# Substitutions in a minibinder against a TIGR02444 family protein

The surface we are looking at was a largely helical face of a TIGR02444 family protein from Cellvibrionales, where nonpolar side chains lay among polar and charged ones. A 70-residue minibinder covered it. Every structure and binding effect described here was calculated, and none was measured.

Target sequence: MLISTDDFWSWALERYQNPRVRDLLLALQESDDIIILEVMFMAWLGSRELQLDHIVCEQLRDSISPWVNHVVKPLRQQRQIWSQDPDAEKLKSMMLAIELEAEHQLAELLCGAVATEVLHYDAVCVDSNLALLPELCRKPDVIKQLSDVFRG

Starting binder sequence: MEDIIEELLRLLEEGKSREAFFAYLDRVGDEIIEEAKSPIAKKAGEQIKKAIKKLFKELVNVYFDELEKQ

The predicted pose of the binder on its target:
């Protein structure tokens, strides 16, 4: 089965428009330092009956961590700083576009990291994929919440 | 060194050249590749270095092009 960045990205944008999805993910980012697009990717794969294992999940995290830590997080932090400064409108507008491009690049990294490593499971496996993430693995109630909001 | 945006702003405040900005971006990319723990992470690091340069090159160029208009 082909893993397509365009398919994942379109799904993620659509799902993130749902306030229940967005607010839960933002809360988890604040409380548990999750990587939102990574969580969405694990759920997306699971909804397509594509399962990961711990080794692939660790390789995935290692592949994306430098991008997230050096690019995505600093861009988000700077946007938050500039939202308080009315005189920064030009730079703020440019940074919003760049932040979106950085998230799209993260989607490309996610899809590229697992293209040949997923297993077809013959059943939806959202919960098991989410449980591979260290931020979520000991939080079955949160995993169920995420699985529920992504269904709908 | 952890926060690309803070360092770019510091270089801007110090009046550094366009070339100094690009040199910094190269160093960040090289450091990511050097710190990679596996062949897969090293390959991802190479992709990341290219993406950092692509993403921030336009920002840096727009900034310096605006300065040259003033």

The binder's third helix made most of the contacts, laying I48, I52, L55, F56 and L59 along target P66, W67, V71, L75 and I98. Each mutant carried substitutions in the binder and was compared with the template, meaning the best design up to that point.

## D65E

D65E gave a far better predicted binder and became the template. Neither aspartate nor glutamate at this third-helix position touched the target steadily. Elsewhere, binder V28 gained contact with target H70, L55 with target A102, and Y63 with target W82. Glutamate favors helices more than aspartate does, so a steadier helix may have been responsible.

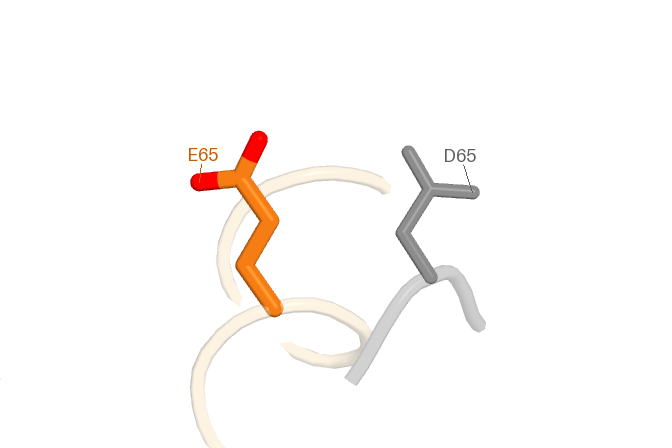
D65E, with the old binder laid onto the new pose and the old side chain gray, the new one orange, and no target residue (blue in other close-ups) near enough to draw. These views use one predicted model apiece and draw its polar contacts as dashes; some don't hold up in repeat predictions, and the text doesn't count them.

## Y63L

Y63L was expected to help, and it was carried forward. On the third helix, tyrosine had rested against target W82, whereas leucine met target L91. The smaller aliphatic side chain may have fitted this spot more comfortably, although binder M1 and F56 lost contacts with target H70 and V71, respectively.

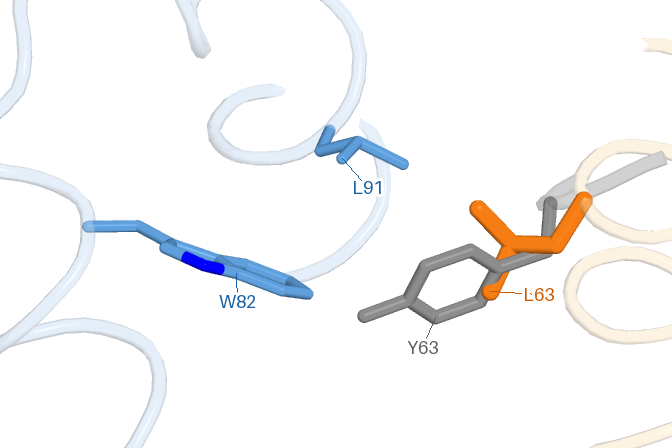
Y63L with target W82 and L91.

## L55I and E58K

Together, L55I and E58K left predicted binding about the same, so the template stayed. In the middle of the third helix, isoleucine kept leucine's contacts with target W67, E101 and A102 but lost I98. Position 58 left target M94 and, as lysine, formed a salt bridge with target E101. A loss and a gain may have cancelled.

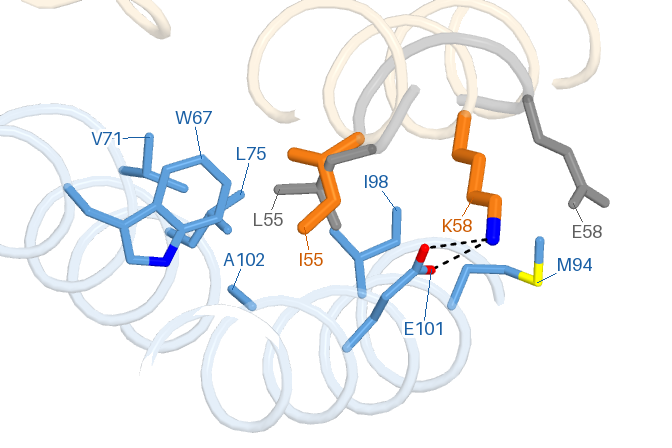
L55I and E58K with target W67, M94, I98, E101 and A102.

## L55I

On its own, L55I made a poorer predicted binder and was dropped. Isoleucine reached the same target residues as leucine, but binder V28, A44 and Q47 lost their contacts while M1 and E35 gained some. Branching next to the backbone may have suited the helix less well. The result also suggested that E58K had compensated in the previous mutant.

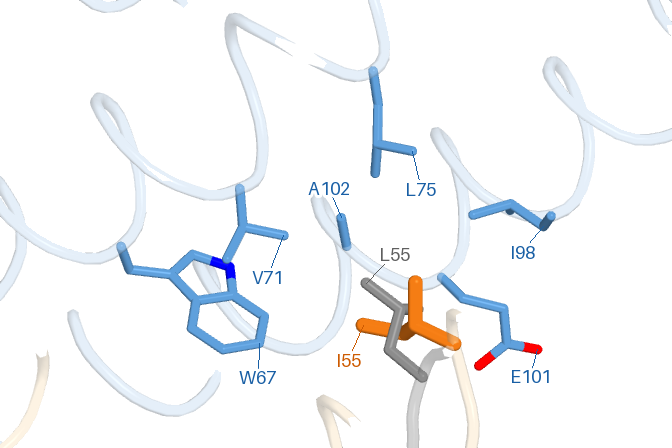
L55I with target W67, I98, E101 and A102.

## K37R and L55F

The combination of K37R and L55F was expected to hurt badly and was discarded. In a binder loop, lysine 37 had grazed target D62, while arginine found no lasting partner. Phenylalanine 55 added target V71 and L75 to leucine's contacts, but binder F56, L59 and L63 each lost one. The ring may have crowded its neighbors, though this pair could not separate the two substitutions.

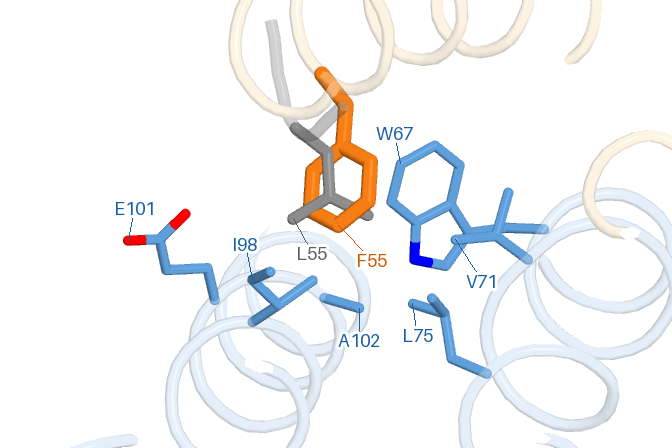
L55F with target W67, V71, L75, I98, E101 and A102.

## I32D and F56W

With I32D and F56W, the mutant was a far poorer predicted binder and was set aside. It could not be placed reliably on the target. In the template, I32 on the second helix had covered target P66 and H70, and F56 had touched target L75. Either a charge in a nonpolar contact or an oversized ring could have disrupted the fit.

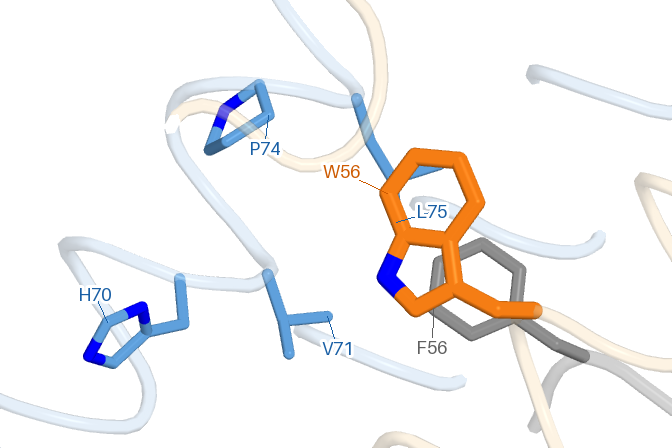
F56W with target H70, V71, P74 and L75.

## I40L

I40L made no appreciable difference to predicted binding and was not retained. Near the start of the third helix, isoleucine had only brushed target Q59, S63 and A113. Leucine sat more firmly against A113, but that peripheral contact apparently added little.

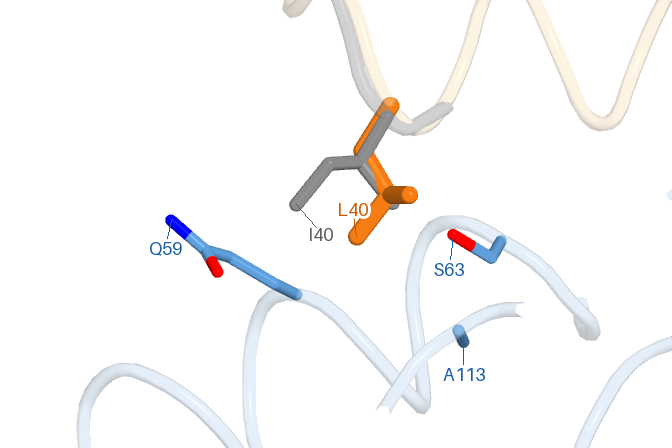
I40L with target Q59, S63 and A113.

## K37R and I40V

Pairing K37R with I40V was expected neither to help nor to hurt, and the template stood. Arginine turned lysine's faint contact with target D62 into a salt bridge, and valine settled against target A113, while binder L63 lost target L91. An exposed salt bridge competes with water, which may explain why it brought no net gain.

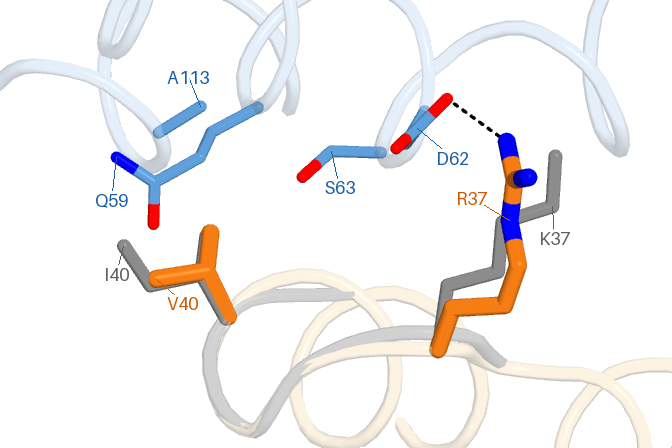
I40V and K37R with target Q59, D62, S63 and A113.

## L55K and V62R

A far poorer predicted binder came from L55K with V62R, and neither was kept. No trustworthy bound arrangement emerged. Leucine 55 had nestled among target W67, I98, E101 and A102, and valine 62 had touched target M94. Putting charges into these largely nonpolar contacts was probably costly, but the share of each remained unknown.

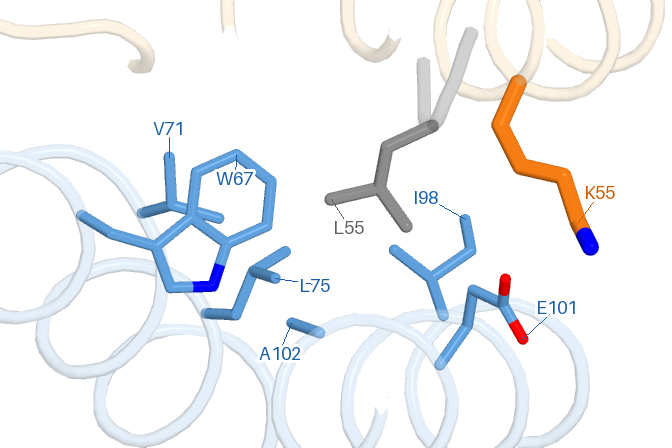
L55K, laid onto the template's pose, with target W67, V71, L75, I98, E101 and A102.

## I48T and A51K

I48T and A51K together were expected to hurt severely, so the template was unchanged. On the third helix, isoleucine 48 had spanned target P66, W67 and L109, whereas threonine held only W67. Lysine 51 kept alanine's contacts with target W67 and Q105 and added a salt bridge to E101, while binder L55 lost target A102. The charge pair apparently could not offset lost packing or added bulk.

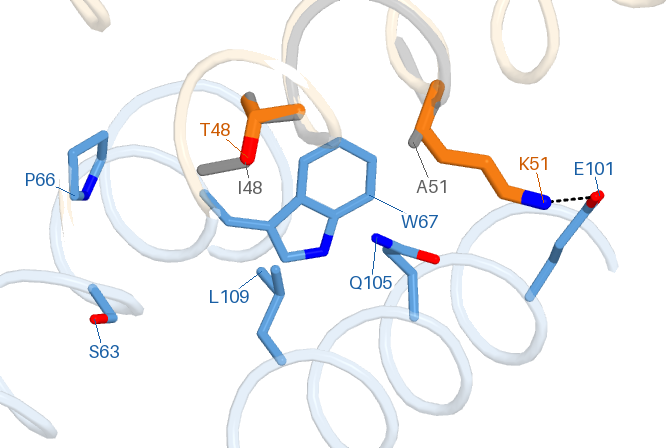
A51K and I48T with target P66, W67, E101, Q105 and L109.

## L55F

L55F alone produced a far poorer predicted binder and was rejected. Phenylalanine touched the same target residues as leucine, but neighboring binder F56 again lost target L75. This substitution was therefore sufficient for a large predicted loss without K37R, plausibly because the site had too little room for a ring.

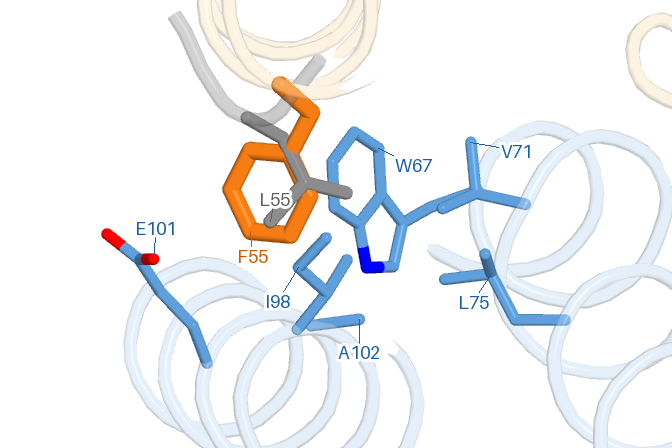
L55F with target W67, V71, L75, I98, E101 and A102.

## E58K and V62A

Combining E58K with V62A yielded a better predicted binder, which became the template. Both positions had touched target M94. Lysine 58 now lay along target I98 and formed a salt bridge with E101, while alanine 62 only skimmed M94. Elsewhere, binder F56 regained target V71 amid other gains and losses. Lysine's hydrocarbon stem and positive tip seemed well matched to the site, echoing its apparent compensation for L55I, but neither substitution was tested alone.

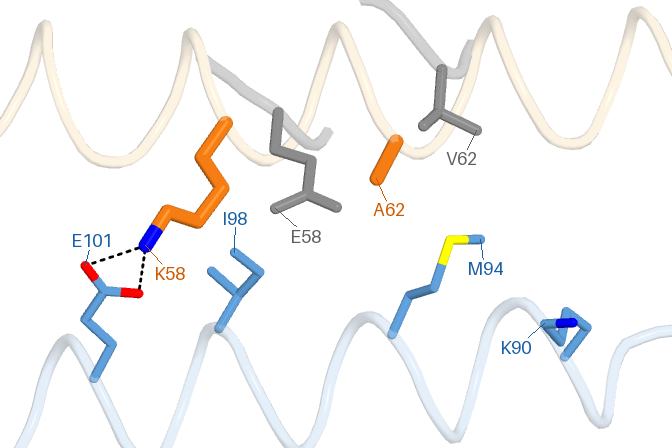
E58K and V62A with target K90, M94, I98 and E101.

## I32W

I32W was expected to hurt greatly and went no further. Tryptophan touched target P66 and H70, as isoleucine had, but binder K58 lost its packing against target I98 and E101. The bulky ring on the second helix may have shifted how the whole binder sat.

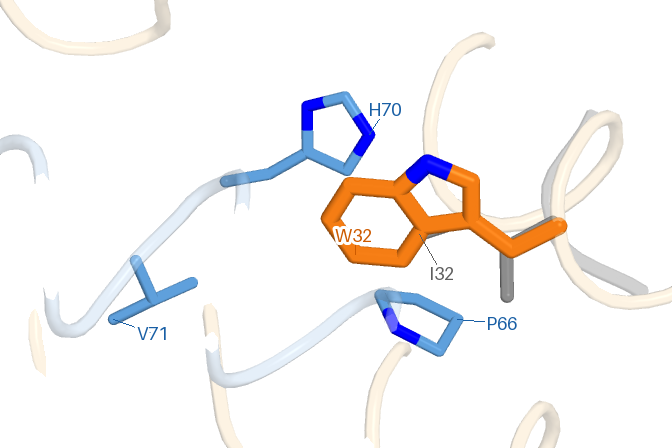
I32W with target P66, H70 and V71.

## D3T and I40L

The mutant carrying D3T and I40L was a poorer predicted binder and was passed over. In the binder's N-terminal loop, threonine pressed against target P74, which aspartate had only grazed. Leucine 40 traded several faint contacts for a firmer one with target Q59. Binder M1 lost target H70 and K58 lost target I98, but other contacts appeared, leaving no clear explanation.

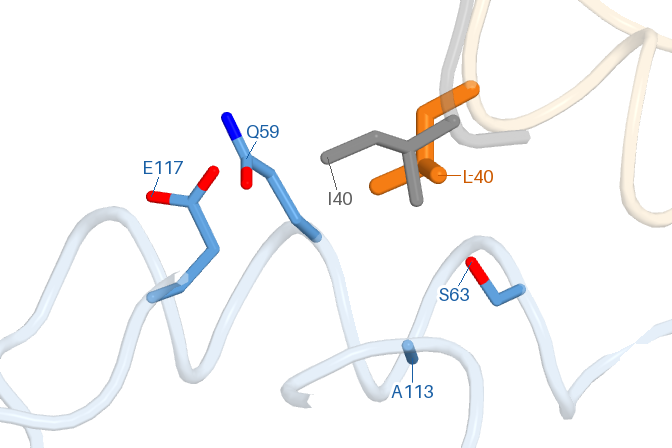
I40L with target Q59, S63, A113 and E117.

## K54R

Predicted binding was essentially unchanged by K54R, which was not adopted. Lysine at this third-helix position had no stable partner, while arginine formed a salt bridge with target E101. Binder K58 already paired with that glutamate in the template, so a second positive charge may have had little to add.

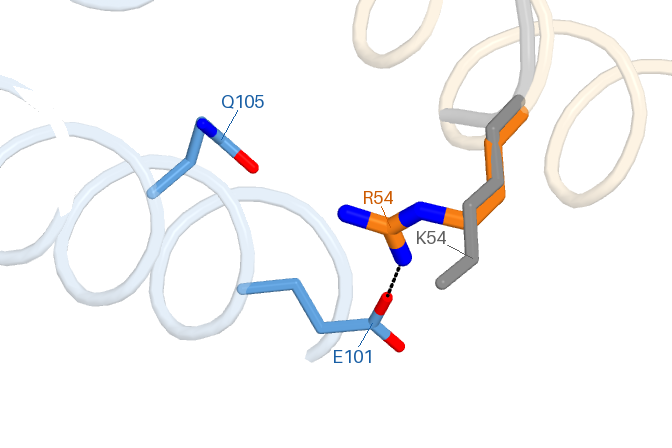
K54R with target E101 and Q105.

## D3T and A51G

D3T with A51G came out about level as a predicted binder, and the template held. Threonine 3 made no steady contact this time. Glycine gave up alanine's contact with target Q105 and only grazed W67, suggesting that the methyl group at position 51 was dispensable in this combination.

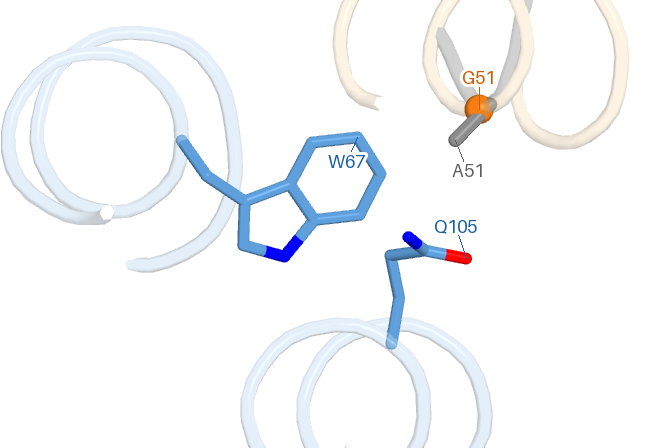
A51G with target W67 and Q105.

## The resulting design

The best design combined E58K, V62A, Y63L and D65E. It was a far better predicted binder than the starting design, with a confidently modelled interface.

Final binder sequence: MEDIIEELLRLLEEGKSREAFFAYLDRVGDEIIEEAKSPIAKKAGEQIKKAIKKLFKKLVNALFEELEKQ

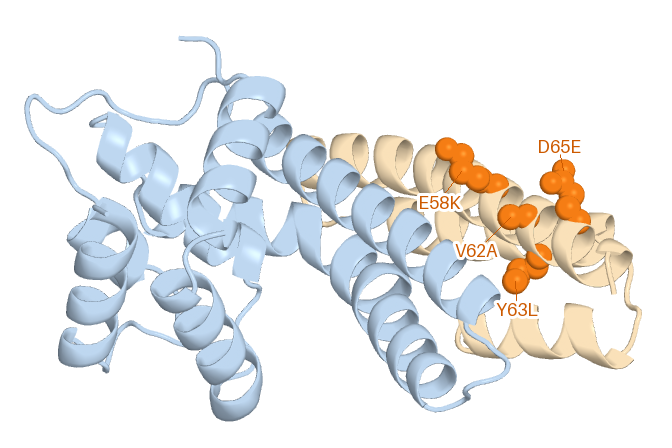
The whole final complex, with the target pale blue, the binder pale orange, and side chains that differ from the start as orange spheres.

So what did this target want? The predictions favored a nonpolar stripe on the binder's third helix, with I48, I52 and L55 around target W67, F56 against target V71 and L75, and L59 against target M95 and I98. Leucine was preferred at 55 over isoleucine and especially phenylalanine. On the second helix, isoleucine at 32 suited target P66 and H70 far better than tryptophan.

Around that core, the predictions favored lysine at 58 facing target E101, together with alanine at 62, plus leucine at 63 and glutamate at 65. Small residues were accommodated at 51, while changes at 37, 40 and 54 offered no evident gain. The things to avoid were larger rings in the core and combinations that put polar or charged groups in place of its nonpolar side chains. An extra contact or salt bridge did not by itself make a better predicted binder.